# Shaping a minibinder for the ribonuclease P/MRP 14 subunit

Let's begin with the surface our binder covers: a patch of helices, neighbouring strands and connecting loops on the ribonuclease P/MRP 14 subunit from Percomorphaceae.

Here is the target: MKPADQKDESPVYQRVVLKNASPYHYMKVCLVLENESTRLSAVELKQFIITGLKSLYGEVGAALNFDVLKYDADTLTAFLRVYSRGLVKLWSSLTLLGSYQNQACAFRVLQVSPFLLALTGNSRELQ

And here is the starting minibinder, 65 residues long: DEDEEEEEAFEELVKLVKKVAKKYGGFPGYFKINLRDLAKIIKANPEDKEVIEVLKKKLEELTKQ

Structure prediction before any mutation:
């Protein structure tokens, strides 16, 4: 039992196959807006990000798959998941999004990690 | 030299970021930090180098308004 579980996690296989192996990267981001009363739903947030991808990369960018895994509409803080090969495209699009509904905005990229738990790694919140 | 070309492209990108941040900006600090960190990731992953040219073109458009 345990030897089979240990072999499935073998470092030898991981070293050979997975030099940049994580299939996903996760981003913790916060949208900052001039008007602190402005709110977005998770759907509106995702659509806004898609417009940035489309603006930079056209329909190829609009087809980039990413997920909003967790979203706090009060703080405008989101956890995004994207294929690792799409991370740079997503990040560049977030960087250049500077206006939402004619008000200035910026995304803060708070953390980026191949591991989701690293983004929630505030030990006090994990108590 | 392709490596030298890439370093020049990064330097141009940094200059464009500074211009855009001065010109367009409710939040120039966040914009500059994001792009600085992004440039480091692109430099570490050369298969993403075409993104540098896309960003340069977009930033050039933004500075000409």
């Amino acid at each position: 039992m345990k030897p089979a579980d240990q072999k499935d996690e073998s470092p030898v296989y991981q070293r050979v196959v997975l030099k940049n192996a994580s299939p996903y990267h996760y981003m913790k981001v916060c949208l900052v807006l001039e008007n602190e009363s402005t709110r977005l739903s998770a759907v509106e947030l995702k659509q806004f990000i898609i417009t940035g991808l489309k603006s930079l990369y056209g329909e190829v960018g609009a087809a980039l798959n990413f997920d909003v895994l967790k979203y706090d509409a009060d703080t405008l803080t989101a956890f995004l998941r994207v294929y690792s090969r799409g991370l740079v495209k997503l990040w560049s699009s977030l960087t250049l999004l500077g206006s939402y509904q004619n008000q200035a905005c910026a995304f803060r990229v708070l953390q980026v990690s191949p591991f989701l738990l690293a983004l929630t790694g505030n030990s006090r919140e994990l108590q | 030299d392709e490596d030298e070309e890439e370093e020049e492209a990064f330097e141009e990108l940094v200059k464009l970021v500074k211009k855009v941040a001065k010109k367009y900006g409710g939040f120039p600090g966040y914009f500059k930090i994001n792009l600085r960190d992004l440039a480091k990731i692109i430099k570490a992953n050369p298969e993403d180098k075409e993104v540098i040219e896309v960003l340069k073109k977009k930033l050039e458009e933004l500075t000409k308004q």

Every structure and outcome here is computed rather than measured, with effects on binding inferred from how the predicted interfaces score.

At the start, the binder's second helix lies along target Val88, Trp91, Ser92, Thr95 and Leu96, while its third reaches target Ser55, Leu56 and Tyr57. Each round makes one or more swaps in the working design, our best binder so far, and is compared with it.

## 1. V51M

With V51M, the binder scores below the starting design. In the third helix, Val51 rests against target Val88, and methionine reaches Tyr57 and Lys89 as well. Elsewhere, binder Tyr24 gains a hydrogen bond to target Gly98, but binder Leu55 loses target Leu96. The longer side chain may disturb nearby packing, and we keep valine.

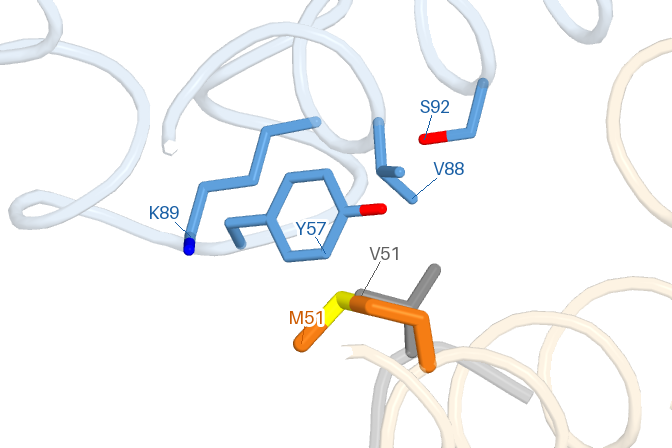
V51M near Tyr57, Val88 and Lys89, with the old side chain gray, the new one orange and target residues blue. Here and below, any dashes link polar atoms that lie close in one sampled model; some don't hold up in repeat predictions, and the text doesn't count them.

## 2. Y30D+I41M+I42W

Y30D+I41M+I42W is expected to hurt badly. These second-helix residues normally cover the target: Tyr30 lies on Val32, Ala106 and Arg108, Ile41 on Trp91, and Ile42 on Val88. The variant cannot be placed reliably and is dropped. Losing an aromatic ring or adding bulk could be responsible, but we cannot separate the swaps.

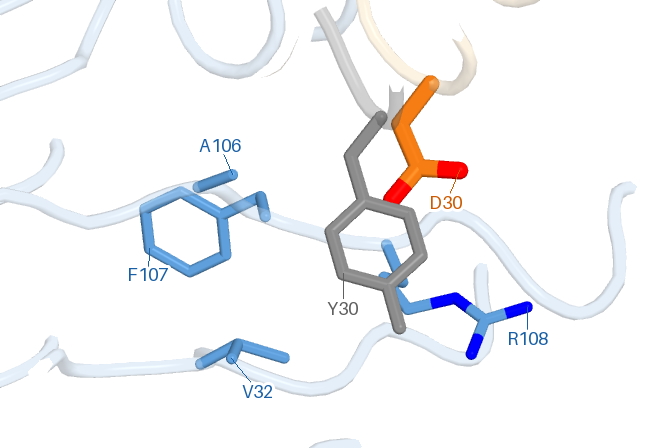
Y30D beside target Val32, Ala106, Phe107 and Arg108.

## 3. Y24R

The predicted effect of Y24R is positive. Tyr24, in a binder loop, has no stable partner on the target, whereas arginine hydrogen-bonds to the backbone of target Leu96. Its long side chain, tipped with hydrogen-bond donors, plausibly suits the exposed carbonyls where a target helix ends. Arg24 joins the working design.

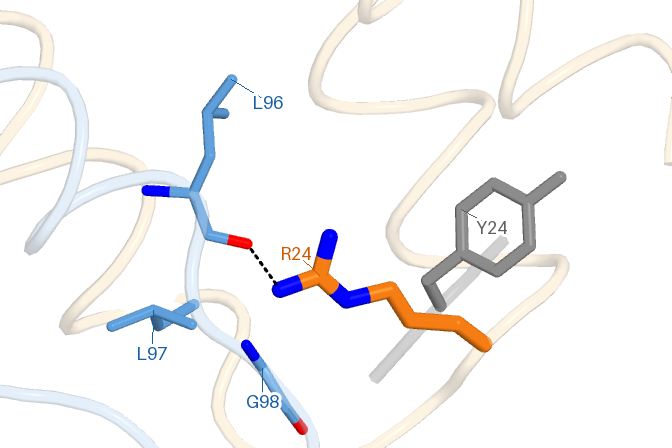
Y24R with target Leu96, Leu97 and Gly98.

## 4. F31S

The F31S variant is expected to be a much weaker binder. Phe31, in the second helix, covers target Thr95 and Leu96, while serine makes no lasting contact. The binder shifts: its Ile41 picks up target Leu87 and Val88, but its Phe27 leaves target Val32, Leu33 and Glu34. The ring seems to anchor the pose, and it stays.

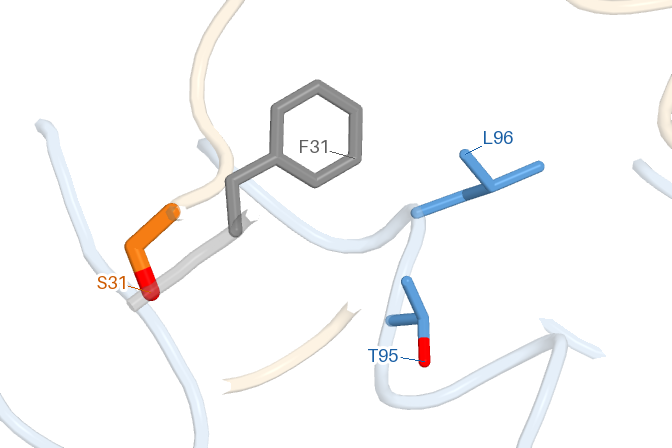
F31S next to target Thr95 and Leu96.

## 5. L35I

L35I is expected to help. In the second helix, Leu35 only grazes target Thr95, and isoleucine settles against it. Branching nearer the backbone changes the side chain's shape while keeping it hydrophobic, though the closer contact need not be the cause. We carry Ile35 forward.

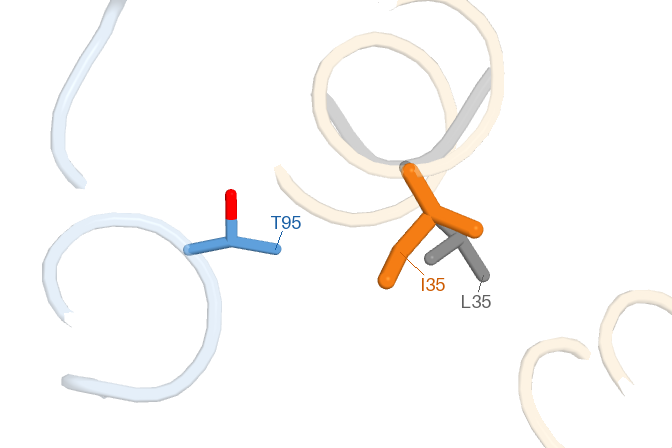
L35I beside target Thr95.

## 6. I35V

I35V scores about level with the working design. Valine, one carbon smaller, nearly loses touch with target Thr95, so that contact explains the previous gain poorly. The branching shared by valine and isoleucine may matter more. Ile35 remains.

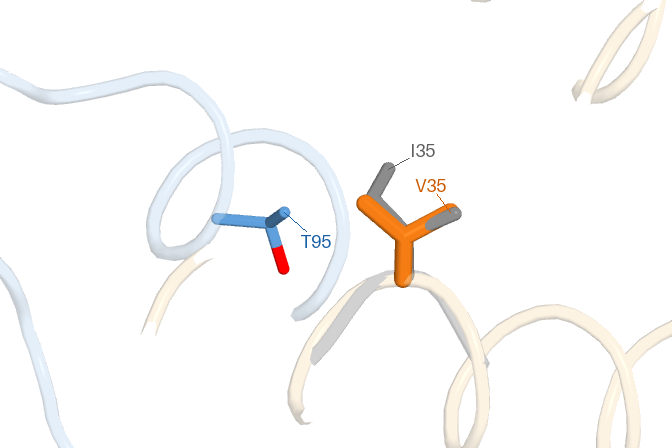
I35V beside target Thr95.

## 7. K58R

The predicted effect of K58R is roughly neutral. From the third helix, both side chains lie against target Leu56 and Leu96, but arginine lacks lysine's hydrogen bond to target Ser55. That bond appears dispensable here, perhaps because either long side chain supplies the packing. We stay with lysine.

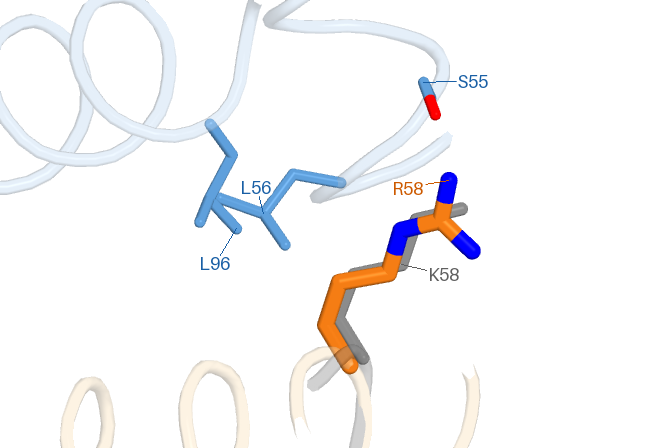
K58R among target Ser55, Leu56 and Leu96.

## 8. L38Q

L38Q scores far below the working design. Leu38, in the second helix, nestles against target Trp91 and Ser92, and with glutamine the prediction finds no convincing arrangement. Burying a polar amide there is probably costly, so leucine stays.

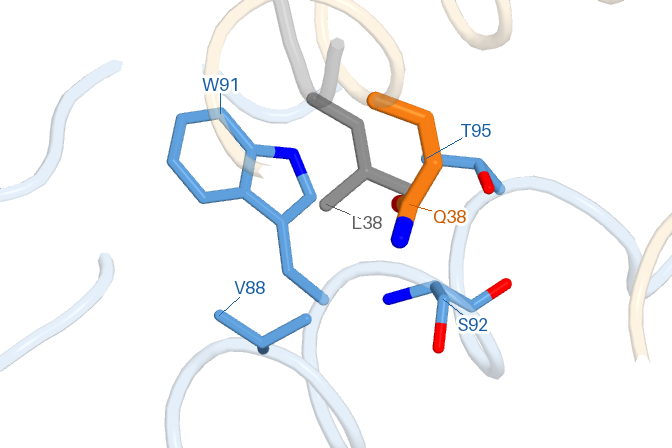
L38Q with target Val88, Trp91, Ser92 and Thr95.

## 9. A44M+V54L+L59E

For A44M+V54L+L59E, the predicted effect is strongly negative. Beforehand, second-helix Ala44 touches target Val16. In the third helix, Val54 meets target Leu56 and Tyr57, and Leu59 brushes target Leu96. Afterwards, the binder's placement is uncertain. Crowding, or a charge in hydrophobic surroundings, could explain this, but no swap is isolated and none is kept.

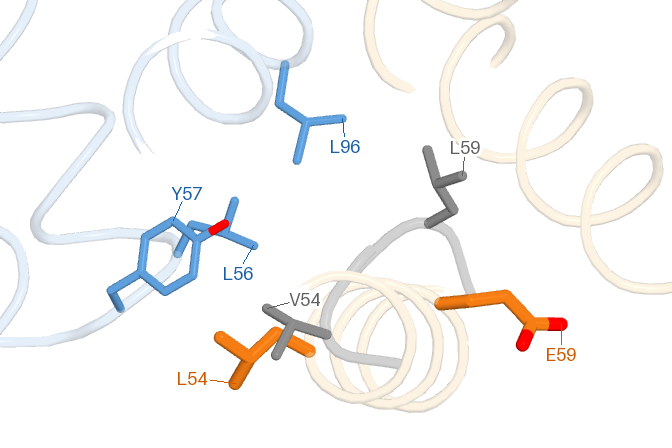
V54L+L59E near target Leu56, Tyr57 and Leu96.

## 10. N34W

N34W is expected to give a far weaker binder. Asn34, in the second helix, touches target Thr95 and hydrogen-bonds to the backbone of target Phe107, in a strand. Tryptophan yields no dependable pose. It is likely too large for the site and unable to copy the amide's bonding geometry, and we retain asparagine.

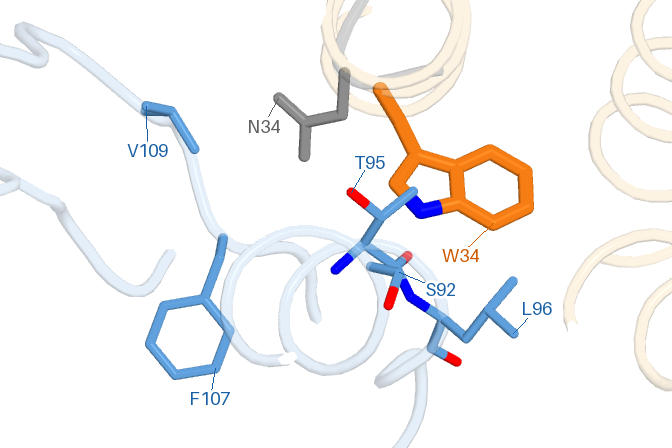
N34W laid onto the earlier design's pose, near target Thr95, Leu96 and Phe107.

## 11. R24N

R24N is expected to hurt considerably. In the working design, the loop's Arg24 hydrogen-bonds to the backbone of target Leu96 and Leu97. Asparagine holds no steady contact, although binder Leu59 gains one with target Leu96. Asparagine can donate hydrogen bonds too, so reach is probably what it lacks. Arginine stays.

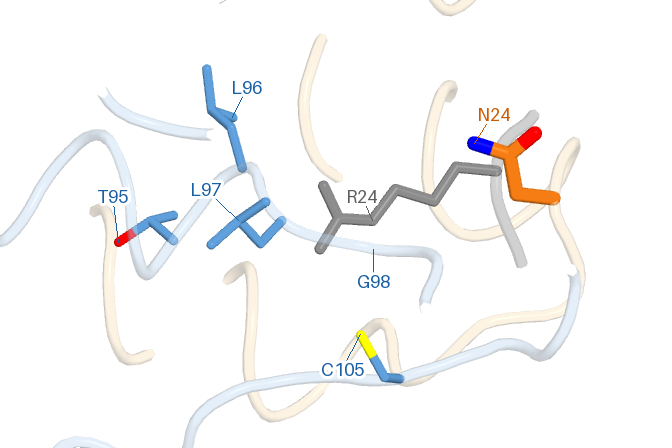
R24N near target Leu96, Leu97 and Gly98.

## 12. L38R

L38R has a large negative predicted effect. Leucine's fit against target Trp91 and Ser92 gives way to a complex that cannot be modelled with confidence. Together with glutamine, this suggests that the site needs a hydrophobic side chain of modest size. We keep Leu38.

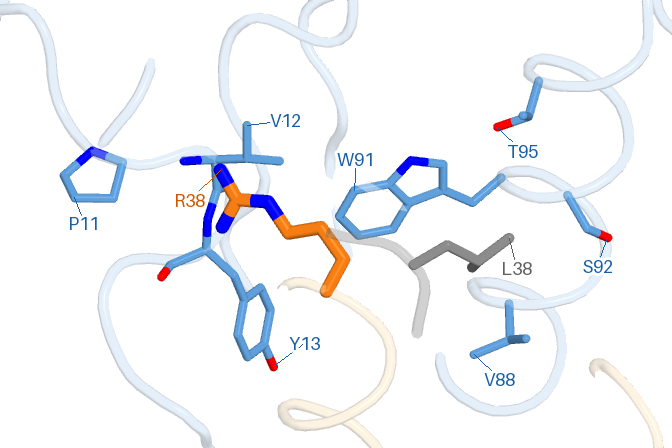
L38R laid onto the earlier design's pose, with target Tyr13, Val88, Trp91 and Ser92.

## 13. V17M+I41F+D48R

V17M+I41F+D48R scores above the working design. Position 17, in the first helix, has no regular target contact before or after. At binder position 41, phenylalanine keeps target Trp91 and trades Tyr13 for Leu87. In the third helix, Arg48 gives up aspartate's contact with target Val88.

Elsewhere, binder Asn45 gains target Val88 and binder Leu55 gains target Leu56. Binder Ile35 leaves target Thr95, and binder Leu55 and Lys58 leave target Leu96. We cannot credit any one swap, and all three go forward.

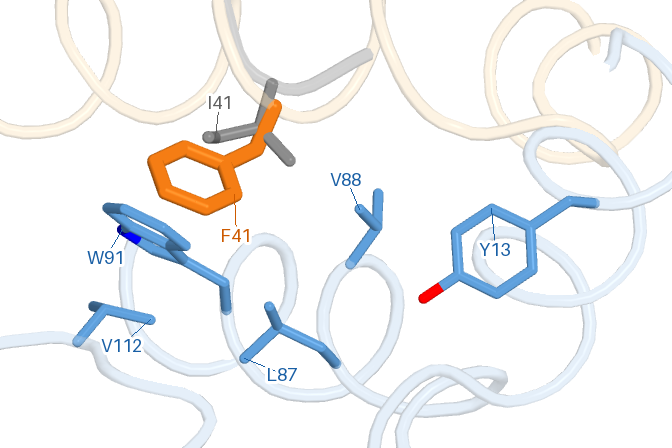
I41F among target Tyr13, Leu87, Val88 and Trp91.

## 14. F41H

With F41H, the design is expected to be a stronger binder. Histidine keeps target Trp91 but releases Leu87. Meanwhile, binder Leu38 gains target Val88, and binder Glu47 forms a salt bridge with target Lys89. The smaller, more polar ring may let its neighbours settle closer. His41 enters the working design.

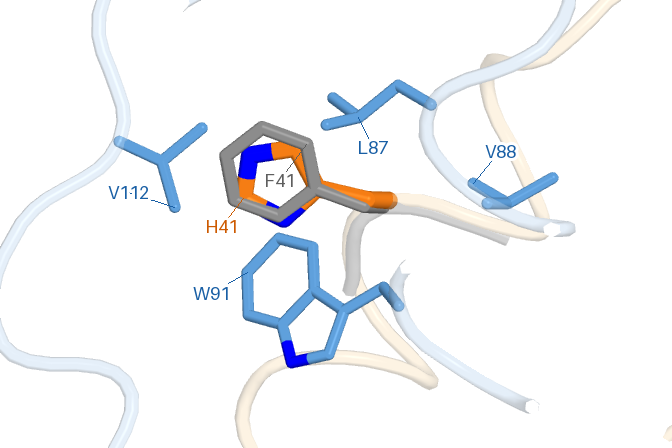
F41H with target Leu87, Val88 and Trp91.

## 15. E6Y+V54E+K58R

E6Y+V54E+K58R scores far below the working design. First-helix position 6 has no steady target partner either way. Glu54 keeps target Tyr57, loses Leu56 and pairs with Lys89. Arg58 moves its hydrogen bond from target Ser55 to the Leu56 backbone, and lies against Leu56 and Tyr57.

The pose shifts, adding contacts around the binder's Arg24 loop. However, binder Leu38 and Asn45 lose target Val88, and binder Glu47 loses target Lys89. The new glutamate may compete for that lysine, though the swaps are not tested apart in this design. We keep none.

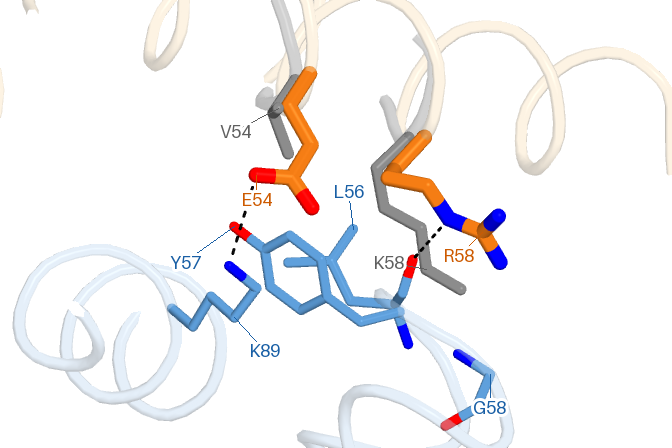
V54E+K58R near target Leu56, Tyr57 and Lys89, with the old binder laid onto the new pose.

## 16. E47S

The predicted effect of E47S is sharply negative. From a binder loop, Glu47 leans on target Arg85 and forms salt bridges with it and Lys89. Serine, short and uncharged, keeps none of this. Binder Glu50 also loses its bridge to target Lys89, and binder Leu38 and Asn45 lose target Val88. Charge pairing seems to secure this end of the interface, and Glu47 stays.

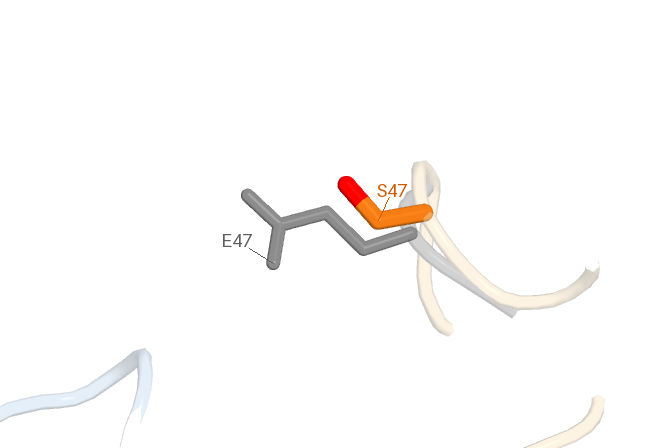
E47S, with the old binder laid onto the new pose and no target residue close enough to draw.

## 17. D37G+H41F+K58R

D37G+H41F+K58R is expected to hurt. In the second helix, Gly37 retains little of aspartate's contact with target Trp91, while Phe41 spreads from Trp91 onto Leu87 and Val88. Arg58 again exchanges target Ser55 for the Leu56 backbone and adds Tyr57.

As the pose moves, binder Met17 and Val20 reach target Leu96 and binder Phe31 leaves it. Binder Glu47 also loses its bridge to target Lys89. Glycine may loosen the helix, but the cause is unresolved, and the working design stands.

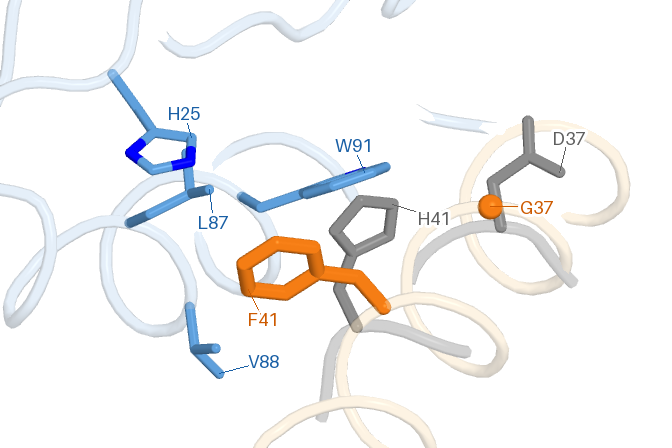
D37G+H41F near target His25, Leu87, Val88 and Trp91.

## What this target wants

The best design overall comes from round 14. It carries V17M+Y24R+L35I+I41H+D48R, has a confidently predicted interface and is expected to be a much stronger binder than the start.

Its sequence is: DEDEEEEEAFEELVKLMKKVAKKRGGFPGYFKINIRDLAKHIKANPERKEVIEVLKKKLEELTKQ

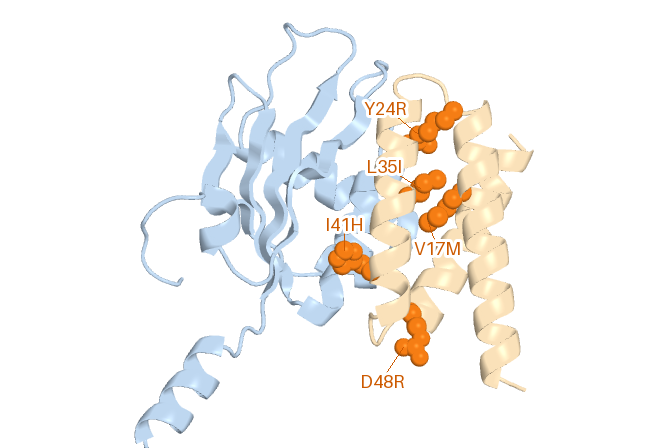
The final complex, with the target pale blue, the binder pale orange and side chains that differ from the start as orange spheres.

The predictions favor a hydrophobic centre, with an aromatic Phe31 on target Thr95 and Leu96, and an aliphatic Leu38 on target Val88, Trp91 and Ser92. Nearby, they prefer histidine to phenylalanine at binder position 41, and isoleucine or valine to leucine at 35. Binder Phe27 and Tyr30 cover the target's strands and Val54 covers target Leu56 and Tyr57, although none is tested alone.

Around that centre, they favor well-placed polar groups: a long Arg24 reaching the target's Leu96 backbone, a compact Asn34 bonding to its Phe107 backbone, and an acidic Glu47 facing its Arg85 and Lys89. Binder position 58 accepts lysine or, as a single swap, arginine.

They disfavor polar or charged side chains at binder position 38, bulk at 34, methionine at 51, and short polar replacements at 24, 31 or 47. Extra contacts alone do not ensure a predicted gain, especially when existing ones are lost in exchange.